Interviewer: This site mixes greasy and charged side chains along a helix, a loop and a strand, so a binder has to cover the former without leaving the latter short of water or partners. It belongs to a DUF1653 domain-containing protein from a Candidatus Dojkabacteria bacterium.

The target sequence is: MKKSYEELQILLTNASEQIKLGSYWTHYKNPNKKYEIKDLVIIEETEKVGIVYESEDNPGIKFLRPFEEFFEDVEFEEKIIKRFRPLS

The starting antibody Fv is: VH: QVQLLESGGKLVKPGGSLRLSCAASGFWIRFYAMIWIRQAPGKGLEWISYIKAFSDTTIYADSLMGRFTISRDNAKNSLYLQMNSLRTEDTAVYYCARERLDMTEDGKIATYLDHWGQGTLVTVSS VL: DIVMTQSPLSLPVTPGEPASISCRSSQSLVNDKGSNYLEWYLQKPGQSPQLLIYLASYRASGVPDRFSGSGSGTDFTLKISRVEAEDAGVYYCMQSLQEPQTFGGGTKVEIK

The predicted pose of the binder on its target:
């Protein structure tokens, strides 16, 4: 059954408390590059939250990644670390 | 640290106009319904206007008789109340409040006003 | 509009004793899923209101467990099991079922 308007609002509100629009983040493979969070959206096909961000290398071009994937743990150099980390 | 800070309250004459502001910090007002509530001196709380999350849909208490307009500017993260044709009975402290839409652990949808500003005093007097 | 009526208007209480505040609505506050859309707020002297209870009986984060809400439909109660000095202020019920949302007239709790 499709999520209600209220359920979609709650998903976006909860996401907005975990990641702030305008905040800067780094990716584990390229820690010297920063990514700015531009928006939070609902991915229609899955009805889950997507994070819209912009890379400093591609100004004005927006990318979309599922919320869960953004916050995943990854294995890197035999350690478990976060895919993205906040800069401040 | 969620904060709401109202400003713009002052003494105005009947028939005048005044614009109140509410600056939000620690959260983005786009994601929440926002509400103006007033309290006349020595009196109780009165809900006056509402603007929905994610939209410009607004609702007003009938007591305003079309004299007040709520709006928000998401880029400035601020809520506004434009008040026209002011009357002495509009004298009150005006609060802005954030409405949270939430889901309980047992799956119920809740709404509540989880943060309130300090208020700004509007006095309407000759 | 849904009219909210509180009683008593004033409630002097000895520290350590219980307090009970009644709120009655002119219409049922139950939505189509059975939830009661009734909140309780406390306004301490010189402060803005703060949330205590939502959905009639759920305590907000940080609210001590001496506060409890109960009731359904049109009749609701806020209880304080052992009143403390910091509980002084005006208590308001509010219905959030329909717009305009409306408040009760308030109950002033005074610590003797």
């Amino acid at each position: 059954m499709k999520k209600s308007y209220e359920e979609l609002q709650i998903l976006l509100t909860n996401a907005s408390e975990q990641i702030k629009l305008g905040s800067y983040w780094t990716h584990y493979k390229n820690p010297n590059k920063k990514y700015e969070i531009k928006d939070l959206v609902i991915i229609e096909e899955t009805e889950k939250v997507g994070i819209v961000y912009e890379s400093e290398d591609n100004p004005g071009i927006k990318f979309l990644r599922p919320f869960e994937e953004f916050f995943e743990d990854v294995e890197f150099e035999e350690k478990i670390i976060k895919r993205f980390r906040p800069l401040s | 640290q969620v904060q709401l800070l109202e400003s713009g309250g002052k003494l105005v004459k009947p028939g005048g106009s005044l614009r109140l502001s509410c600056a939000a910090s620690g959260f983005w007002i786009r994601f929440y319904a926002m509400i103006w509530i007033r309290q006349a001196p020595g009196k109780g709380l009165e809900w006056i206007s509402y603007i929905k999350a994610f939209s410009d849909t607004t609702i007003y208490a009938d007591s305003l008789m079309g004299r007040f307009t709520i709006s928000r500017d998401n880029a400035k993260n601020s809520l506004y109340l434009q008040m026209n044709s002011l009357r002495t009975e509009d004298t009150a402290v005006y609060y802005c409040a954030r409405e949270r839409l939430d889901m309980t652990e047992d799956g119920k949808i809740a709404t509540y006003l989880d943060h309130w500003g300090q208020g700004t005093l509007v006095t309407v007097s000759s | 509009d849904i009219v909210m009526t509180q009683s008593p208007l004033s409630l002097p209480v000895t520290p350590g004793e219980p307090a009970s505040i009644s709120c009655r609505s002119s219409q049922s506050l139950v939505n189509d899923k059975g939830s009661n859309y009734l909140e309780w707020y406390l306004q301490k002297p010189g402060q803005s209101p703060q949330l205590l209870i939502y959905l009639a009986s759920y305590r907000a984060s940080g609210v001590p467990d001496r506060f409890s809400g109960s009731g359904s439909g049109t009749d609701f109660t806020l209880k304080i099991s052992r009143v403390e000095a910091e509980d002084a202020g005006v208590y308001y019920c509010m219905q959030s079922l329909q717009e305009p949302q409306t408040f009760g007239g308030g109950t002033k709790v005074e610590i003797k």

How should we read what follows?

Designer: All structures and binding outcomes here are computed predictions, with no assay behind them. H: and L: mark the binder's heavy and light chains, each numbered sequentially, and unprefixed residues are the target's. Each variant is built on the baseline, the best design so far, and compared with it.

Interviewer: Is glycine in place of H:Leu101 a downgrade?

Designer: Yes, a predicted downgrade. In CDR-H3, the leucine rests against Glu6, Gln9 and Ile10 on the helix, whereas glycine only grazes Ile10. H:Met103 also shifts from Ile10 to Glu7. Losing that nonpolar cover is the likely cost.

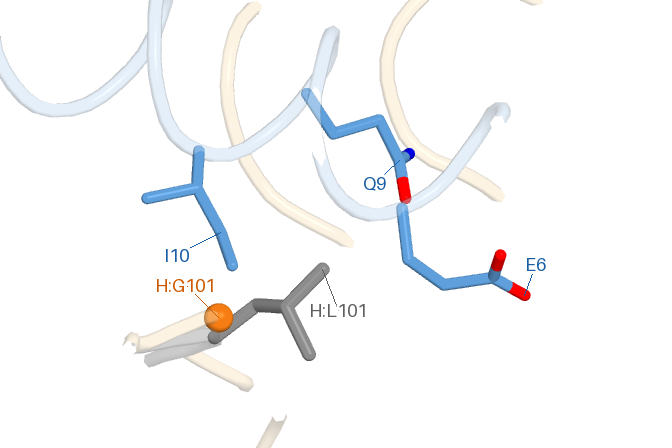
Glycine in place of H:Leu101 near Glu6, Gln9 and Ile10, with the old side chain gray, the new residue orange and target residues blue. Here and below, any dashes link polar atoms that lie close in one sampled model; a bond that most other predictions lack is treated as absent in the text.

Interviewer: Does histidine in place of H:Arg30, with glycine in place of H:Ile109, enhance binding?

Designer: No, it reduces predicted binding. The CDR-H1 arginine forms a salt bridge with Asp39, and the CDR-H3 isoleucine lies against Ile10. Neither replacement holds a contact, and either loss could be responsible.

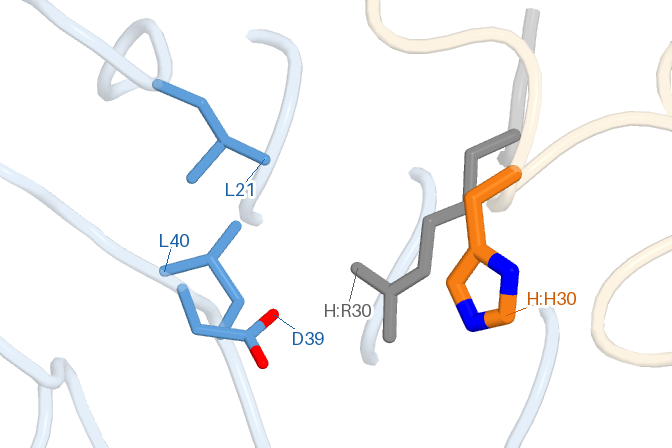
Histidine in place of H:Arg30, near Leu21, Asp39 and Leu40.

Interviewer: Explain what serine in place of H:Ala33 does.

Designer: It leaves modelled binding about unchanged. Neither residue engages the target from this CDR-H1 position, so the added hydroxyl has no partner there.

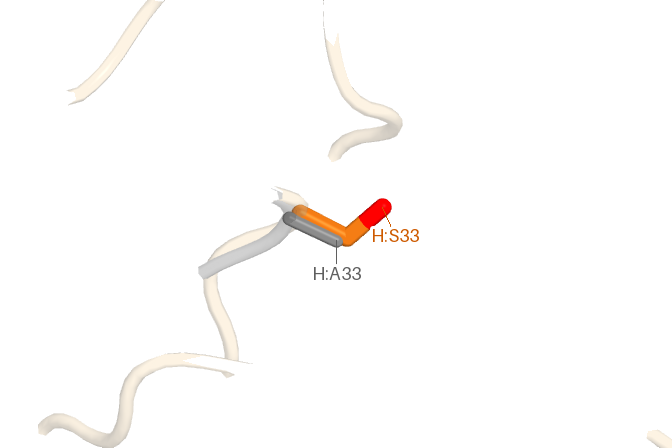
Serine in place of H:Ala33, with no target residue close enough to draw.

Interviewer: Does threonine in place of H:Ala53 hurt?

Designer: No, predicted binding is essentially unchanged. The CDR-H2 alanine brushes Tyr5 and Gln9, while threonine presses against Gln9 and hydrogen-bonds to it. H:Trp28 gains contact with Lys20, but H:Met103 leaves Ile10, so the changes may offset each other.

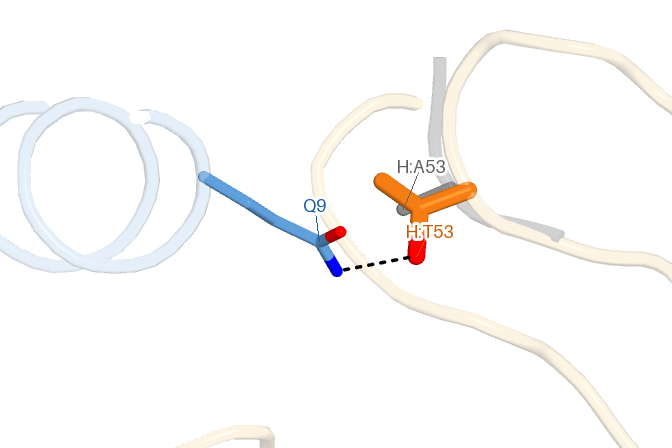
Threonine in place of H:Ala53, beside Gln9.

Interviewer: Should histidine in place of H:Gly26 count as a downgrade?

Designer: No, it is a lateral move in the predictions. This CDR-H1 glycine's backbone hydrogen bond to Lys20 gives way to a glancing contact, which suggests the bond contributes little.

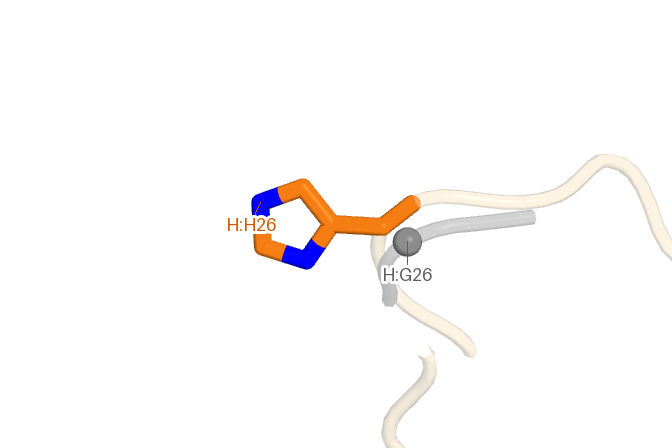
Histidine in place of H:Gly26, with no target residue near enough to show.

Interviewer: Does histidine in place of H:Tyr32 enhance binding?

Designer: No, computed binding is about the same. The CDR-H1 tyrosine leans on Thr13 and hydrogen-bonds to Glu17; the shorter histidine merely skims Thr13. H:Phe31 also loses its backbone bond to Thr13. New contacts may compensate: H:Trp28 with Asp39, H:Ala53 with Tyr5, and H:Ile109 with Glu6.

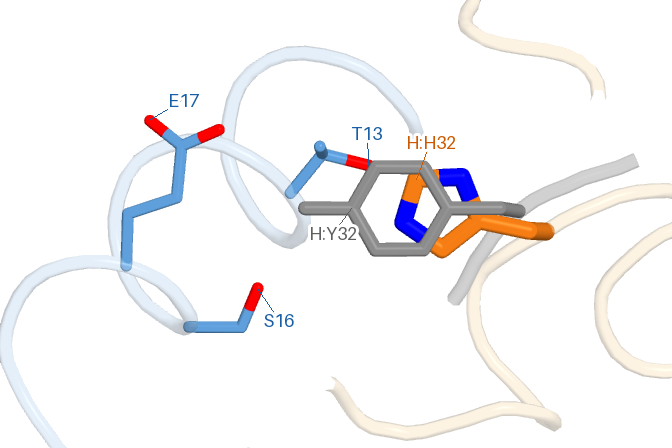
Histidine in place of H:Tyr32, near Thr13, Ser16 and Glu17.

Interviewer: What does tryptophan in place of H:Phe31 do?

Designer: It impairs predicted binding. From CDR-H1, phenylalanine nestles among Leu12, Ser16, Leu21 and Leu40, its backbone hydrogen-bonding to Thr13. Tryptophan loses Leu21 and that bond, and at Lys20 the H:Gly26 bond disappears as H:Trp28 makes contact. The larger ring probably fits this mostly nonpolar patch less well.

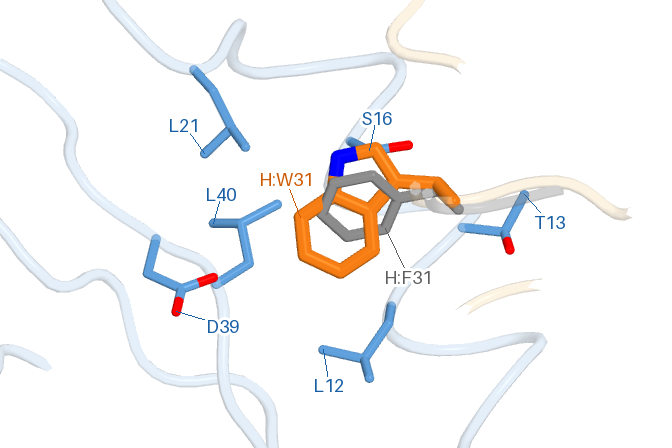
Tryptophan in place of H:Phe31, among Leu12, Ser16, Leu21 and Leu40.

Interviewer: Does phenylalanine in place of H:Arg30, with aspartate in place of H:Tyr32, hurt?

Designer: Yes, predicted binding suffers badly, and no reliable bound arrangement emerges. Phenylalanine cannot form the salt bridge to Asp39, and aspartate would put negative charge near Glu17, the tyrosine's former partner. Both are plausible causes, but they cannot be separated.

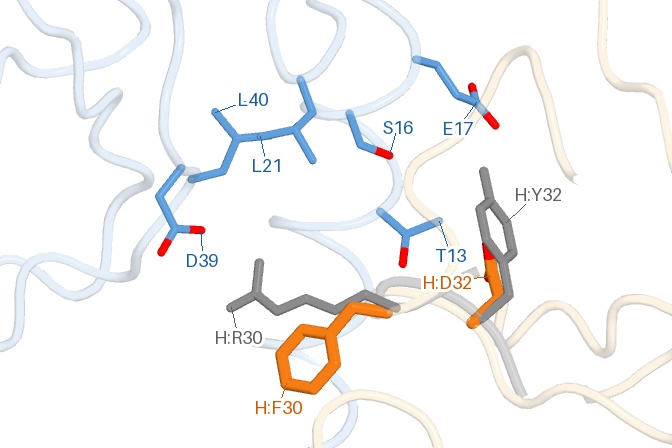
Phenylalanine in place of H:Arg30 and aspartate in place of H:Tyr32, near Asp39, Thr13 and Glu17.

Interviewer: Is tyrosine in place of H:Phe31, with aspartate in place of H:Ala53, a downgrade?

Designer: Yes, a large predicted downgrade, which the contacts do not explain. Tyrosine keeps all the phenylalanine's partners, aspartate hydrogen-bonds to Gln9, and H:Trp28 and H:Met103 pick up Lys20 and Glu7. Burying a hydroxyl among leucines or a charge against the helix could be costly, but neither mutation appears alone.

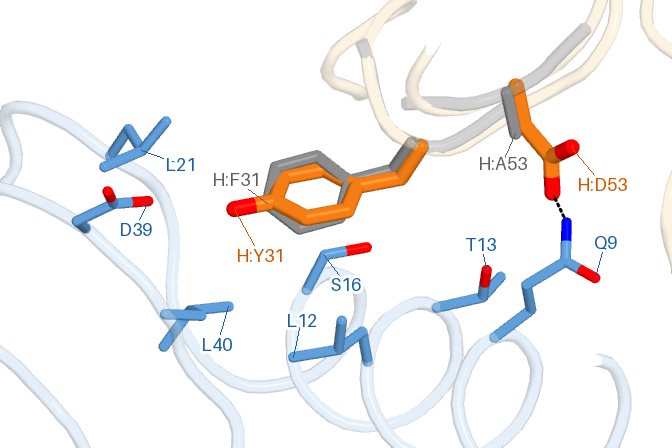
Tyrosine in place of H:Phe31 and aspartate in place of H:Ala53, near Gln9, Leu12, Leu21 and Leu40.

Interviewer: Does glutamate in place of H:Phe31 enhance binding?

Designer: No, it sharply reduces predicted binding, leaving no trustworthy model of the complex. A carboxylate is presumably a poor match for the three leucines that the ring covers.

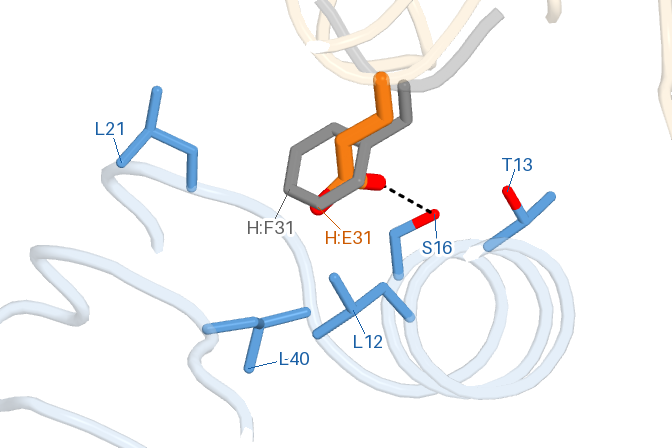
Glutamate in place of H:Phe31, near Leu12, Leu21 and Leu40.

Interviewer: Explain the effect of valine in place of H:Leu101.

Designer: It leaves expected binding about where it is. Valine still covers Glu6, Gln9 and Ile10, so a smaller aliphatic group seems sufficient where glycine is not. Elsewhere, H:Ala53 bonds to Tyr5 and H:Ile109 reaches Glu6, while H:Phe31 loses its Thr13 bond and H:Met103 leaves Ile10.

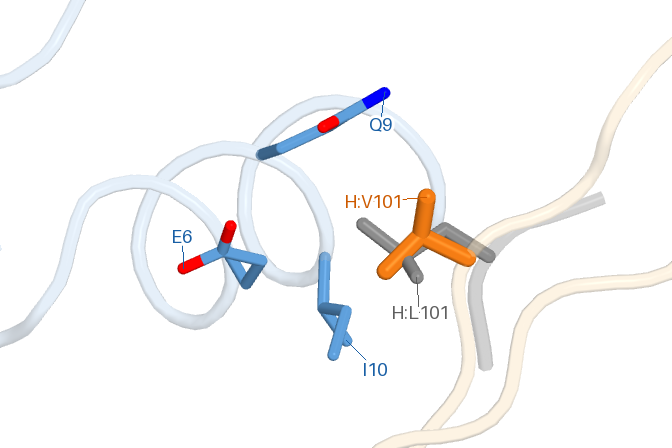
Valine in place of H:Leu101, against Glu6, Gln9 and Ile10.

Interviewer: Does methionine in place of H:Gly26 hurt?

Designer: No, modelled binding is essentially unchanged. Like histidine, it trades the backbone bond to Lys20 for a light touch, so this position appears tolerant.

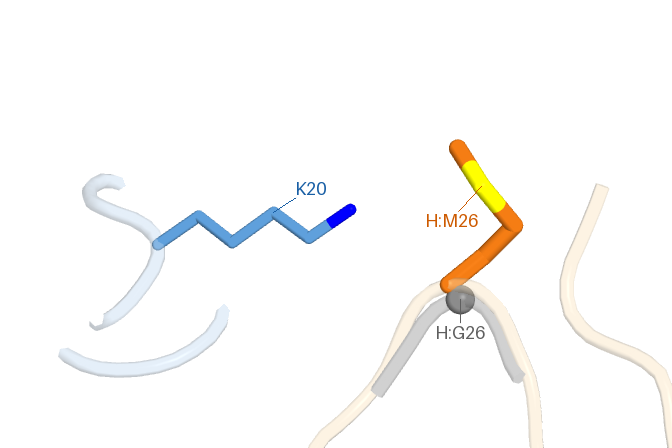
Methionine in place of H:Gly26, near Lys20.

Interviewer: Should we consider glutamine in place of H:Trp28 a downgrade?

Designer: No, it is a predicted upgrade and becomes the baseline. The CDR-H1 tryptophan rests on Leu21, whereas glutamine lies against Lys20 and hydrogen-bonds to the backbone of Ser16, Ile19 and Leu21. An amide both donates and accepts hydrogen bonds, which likely suits the exposed backbone where the helix turns into a loop. The gain comes despite H:Gly26 losing its Lys20 bond and H:Met103 loosening from Ile10.

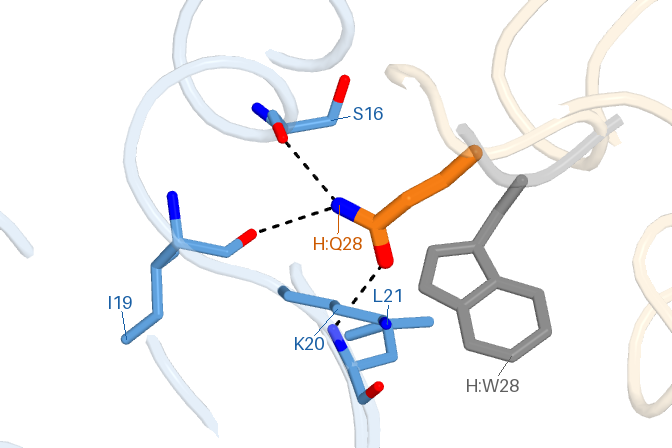
Glutamine in place of H:Trp28, beside Ser16, Ile19, Lys20 and Leu21.

Interviewer: Does asparagine in place of H:Arg100 enhance binding?

Designer: No, it weakens predicted binding. This CDR-H3 arginine hydrogen-bonds to Asn14 and forms a salt bridge with Glu17. Asparagine holds neither, probably because it lacks both the reach and the charge.

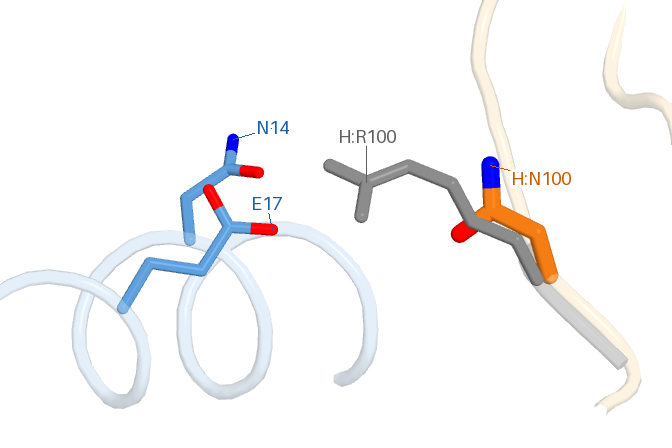
Asparagine in place of H:Arg100, near Asn14 and Glu17.

Interviewer: What does valine in place of H:Phe54, with glutamine in place of H:Glu99, do?

Designer: It enhances predicted binding, and both mutations join the baseline. The CDR-H2 phenylalanine covers Gln9 and Leu12; valine only brushes Gln9, while H:Ala53 settles against it. In CDR-H3, neither H:Glu99 nor its replacement engages the target. The contacts give no clear explanation. A closer fit or one less negative charge near an acidic helix might help, but neither mutation can take the credit alone.

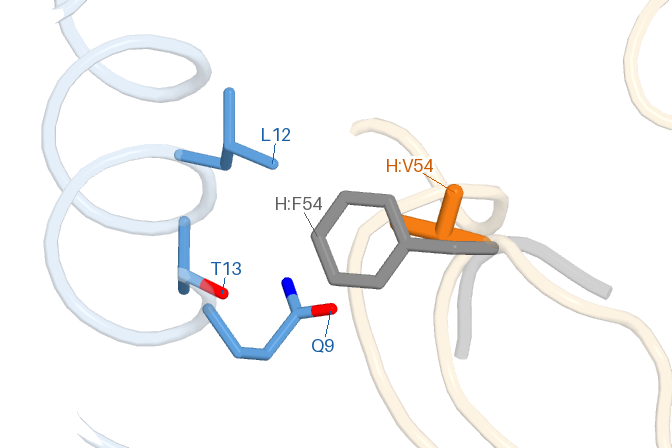
Valine in place of H:Phe54, near Gln9, Leu12 and Thr13.

Interviewer: Does leucine in place of H:Met103, with asparagine in place of L:Ser35, hurt?

Designer: No, computed binding hardly moves. In CDR-H3, methionine now only skims Glu7 and Ile10, and leucine sits more firmly on Ile10. The CDR-L1 position makes no lasting contact either way. Ile10 may already be adequately covered by H:Leu101 and H:Ile109.

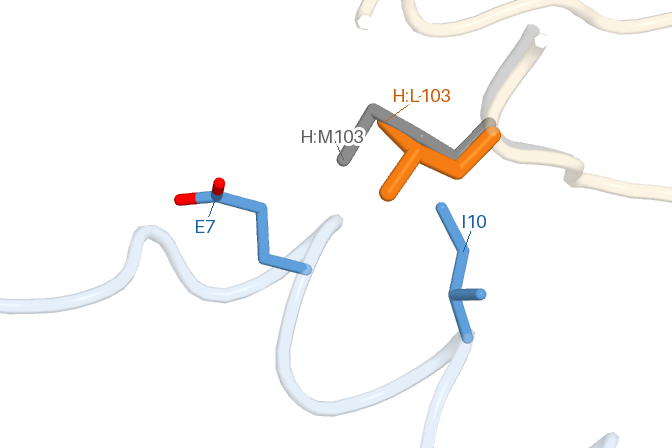
Leucine in place of H:Met103, near Glu7 and Ile10.

Interviewer: Is isoleucine in place of H:Asp102 a downgrade?

Designer: No, it is predicted to be a sideways step. Both residues just graze Ile10 from CDR-H3, so the greasier side chain finds little to cover. H:Arg100 loses its bond to Asn14 without evident cost.

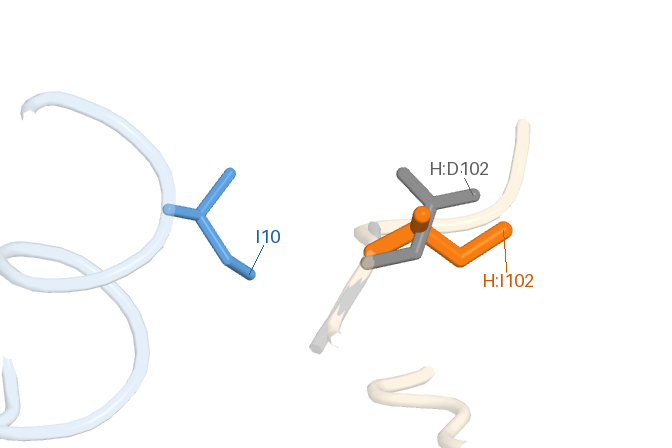
Isoleucine in place of H:Asp102, near Ile10.

Interviewer: Which design comes out best overall?

Designer: The one with glutamine in place of H:Trp28, valine in place of H:Phe54 and glutamine in place of H:Glu99. It is predicted to bind far better than the start, with a confidently modelled interface.

Its sequence is: VH: QVQLLESGGKLVKPGGSLRLSCAASGFQIRFYAMIWIRQAPGKGLEWISYIKAVSDTTIYADSLMGRFTISRDNAKNSLYLQMNSLRTEDTAVYYCARQRLDMTEDGKIATYLDHWGQGTLVTVSS VL: DIVMTQSPLSLPVTPGEPASISCRSSQSLVNDKGSNYLEWYLQKPGQSPQLLIYLASYRASGVPDRFSGSGSGTDFTLKISRVEAEDAGVYYCMQSLQEPQTFGGGTKVEIK

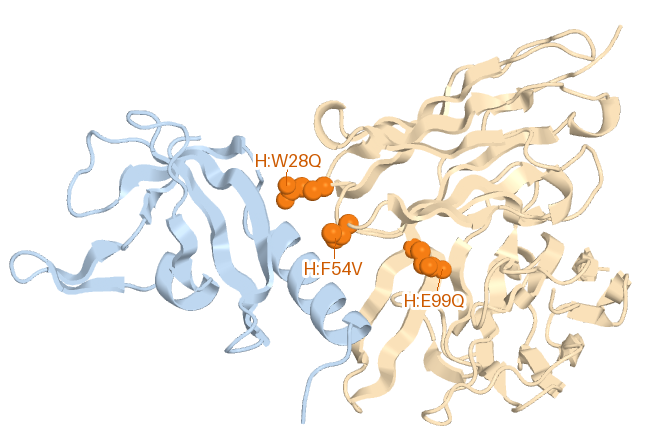
The whole final complex, with the target pale blue, the binder pale orange and the changed side chains as orange spheres.

Interviewer: What does this target want from a binder?

Designer: The predictions favor a phenylalanine at H:31 for the patch of Leu12, Leu21 and Leu40, a glutamine at H:28 for the nearby backbone, and leucine or valine at H:101 over Glu6, Gln9 and Ile10. They also favor arginine at H:100, facing Glu17. H:Arg30, paired with Asp39, and H:Ile109, on Ile10, look worth keeping, though they change only in combinations. The same caveat applies to the gain from H:Val54 with H:Gln99.

H:32 accepts tyrosine or histidine, and H:53 alanine or threonine. The predictions argue against a larger ring or a charge at H:31, glycine at H:101 and a short neutral side chain at H:100, and, less certainly, against aspartate at H:32 or H:53.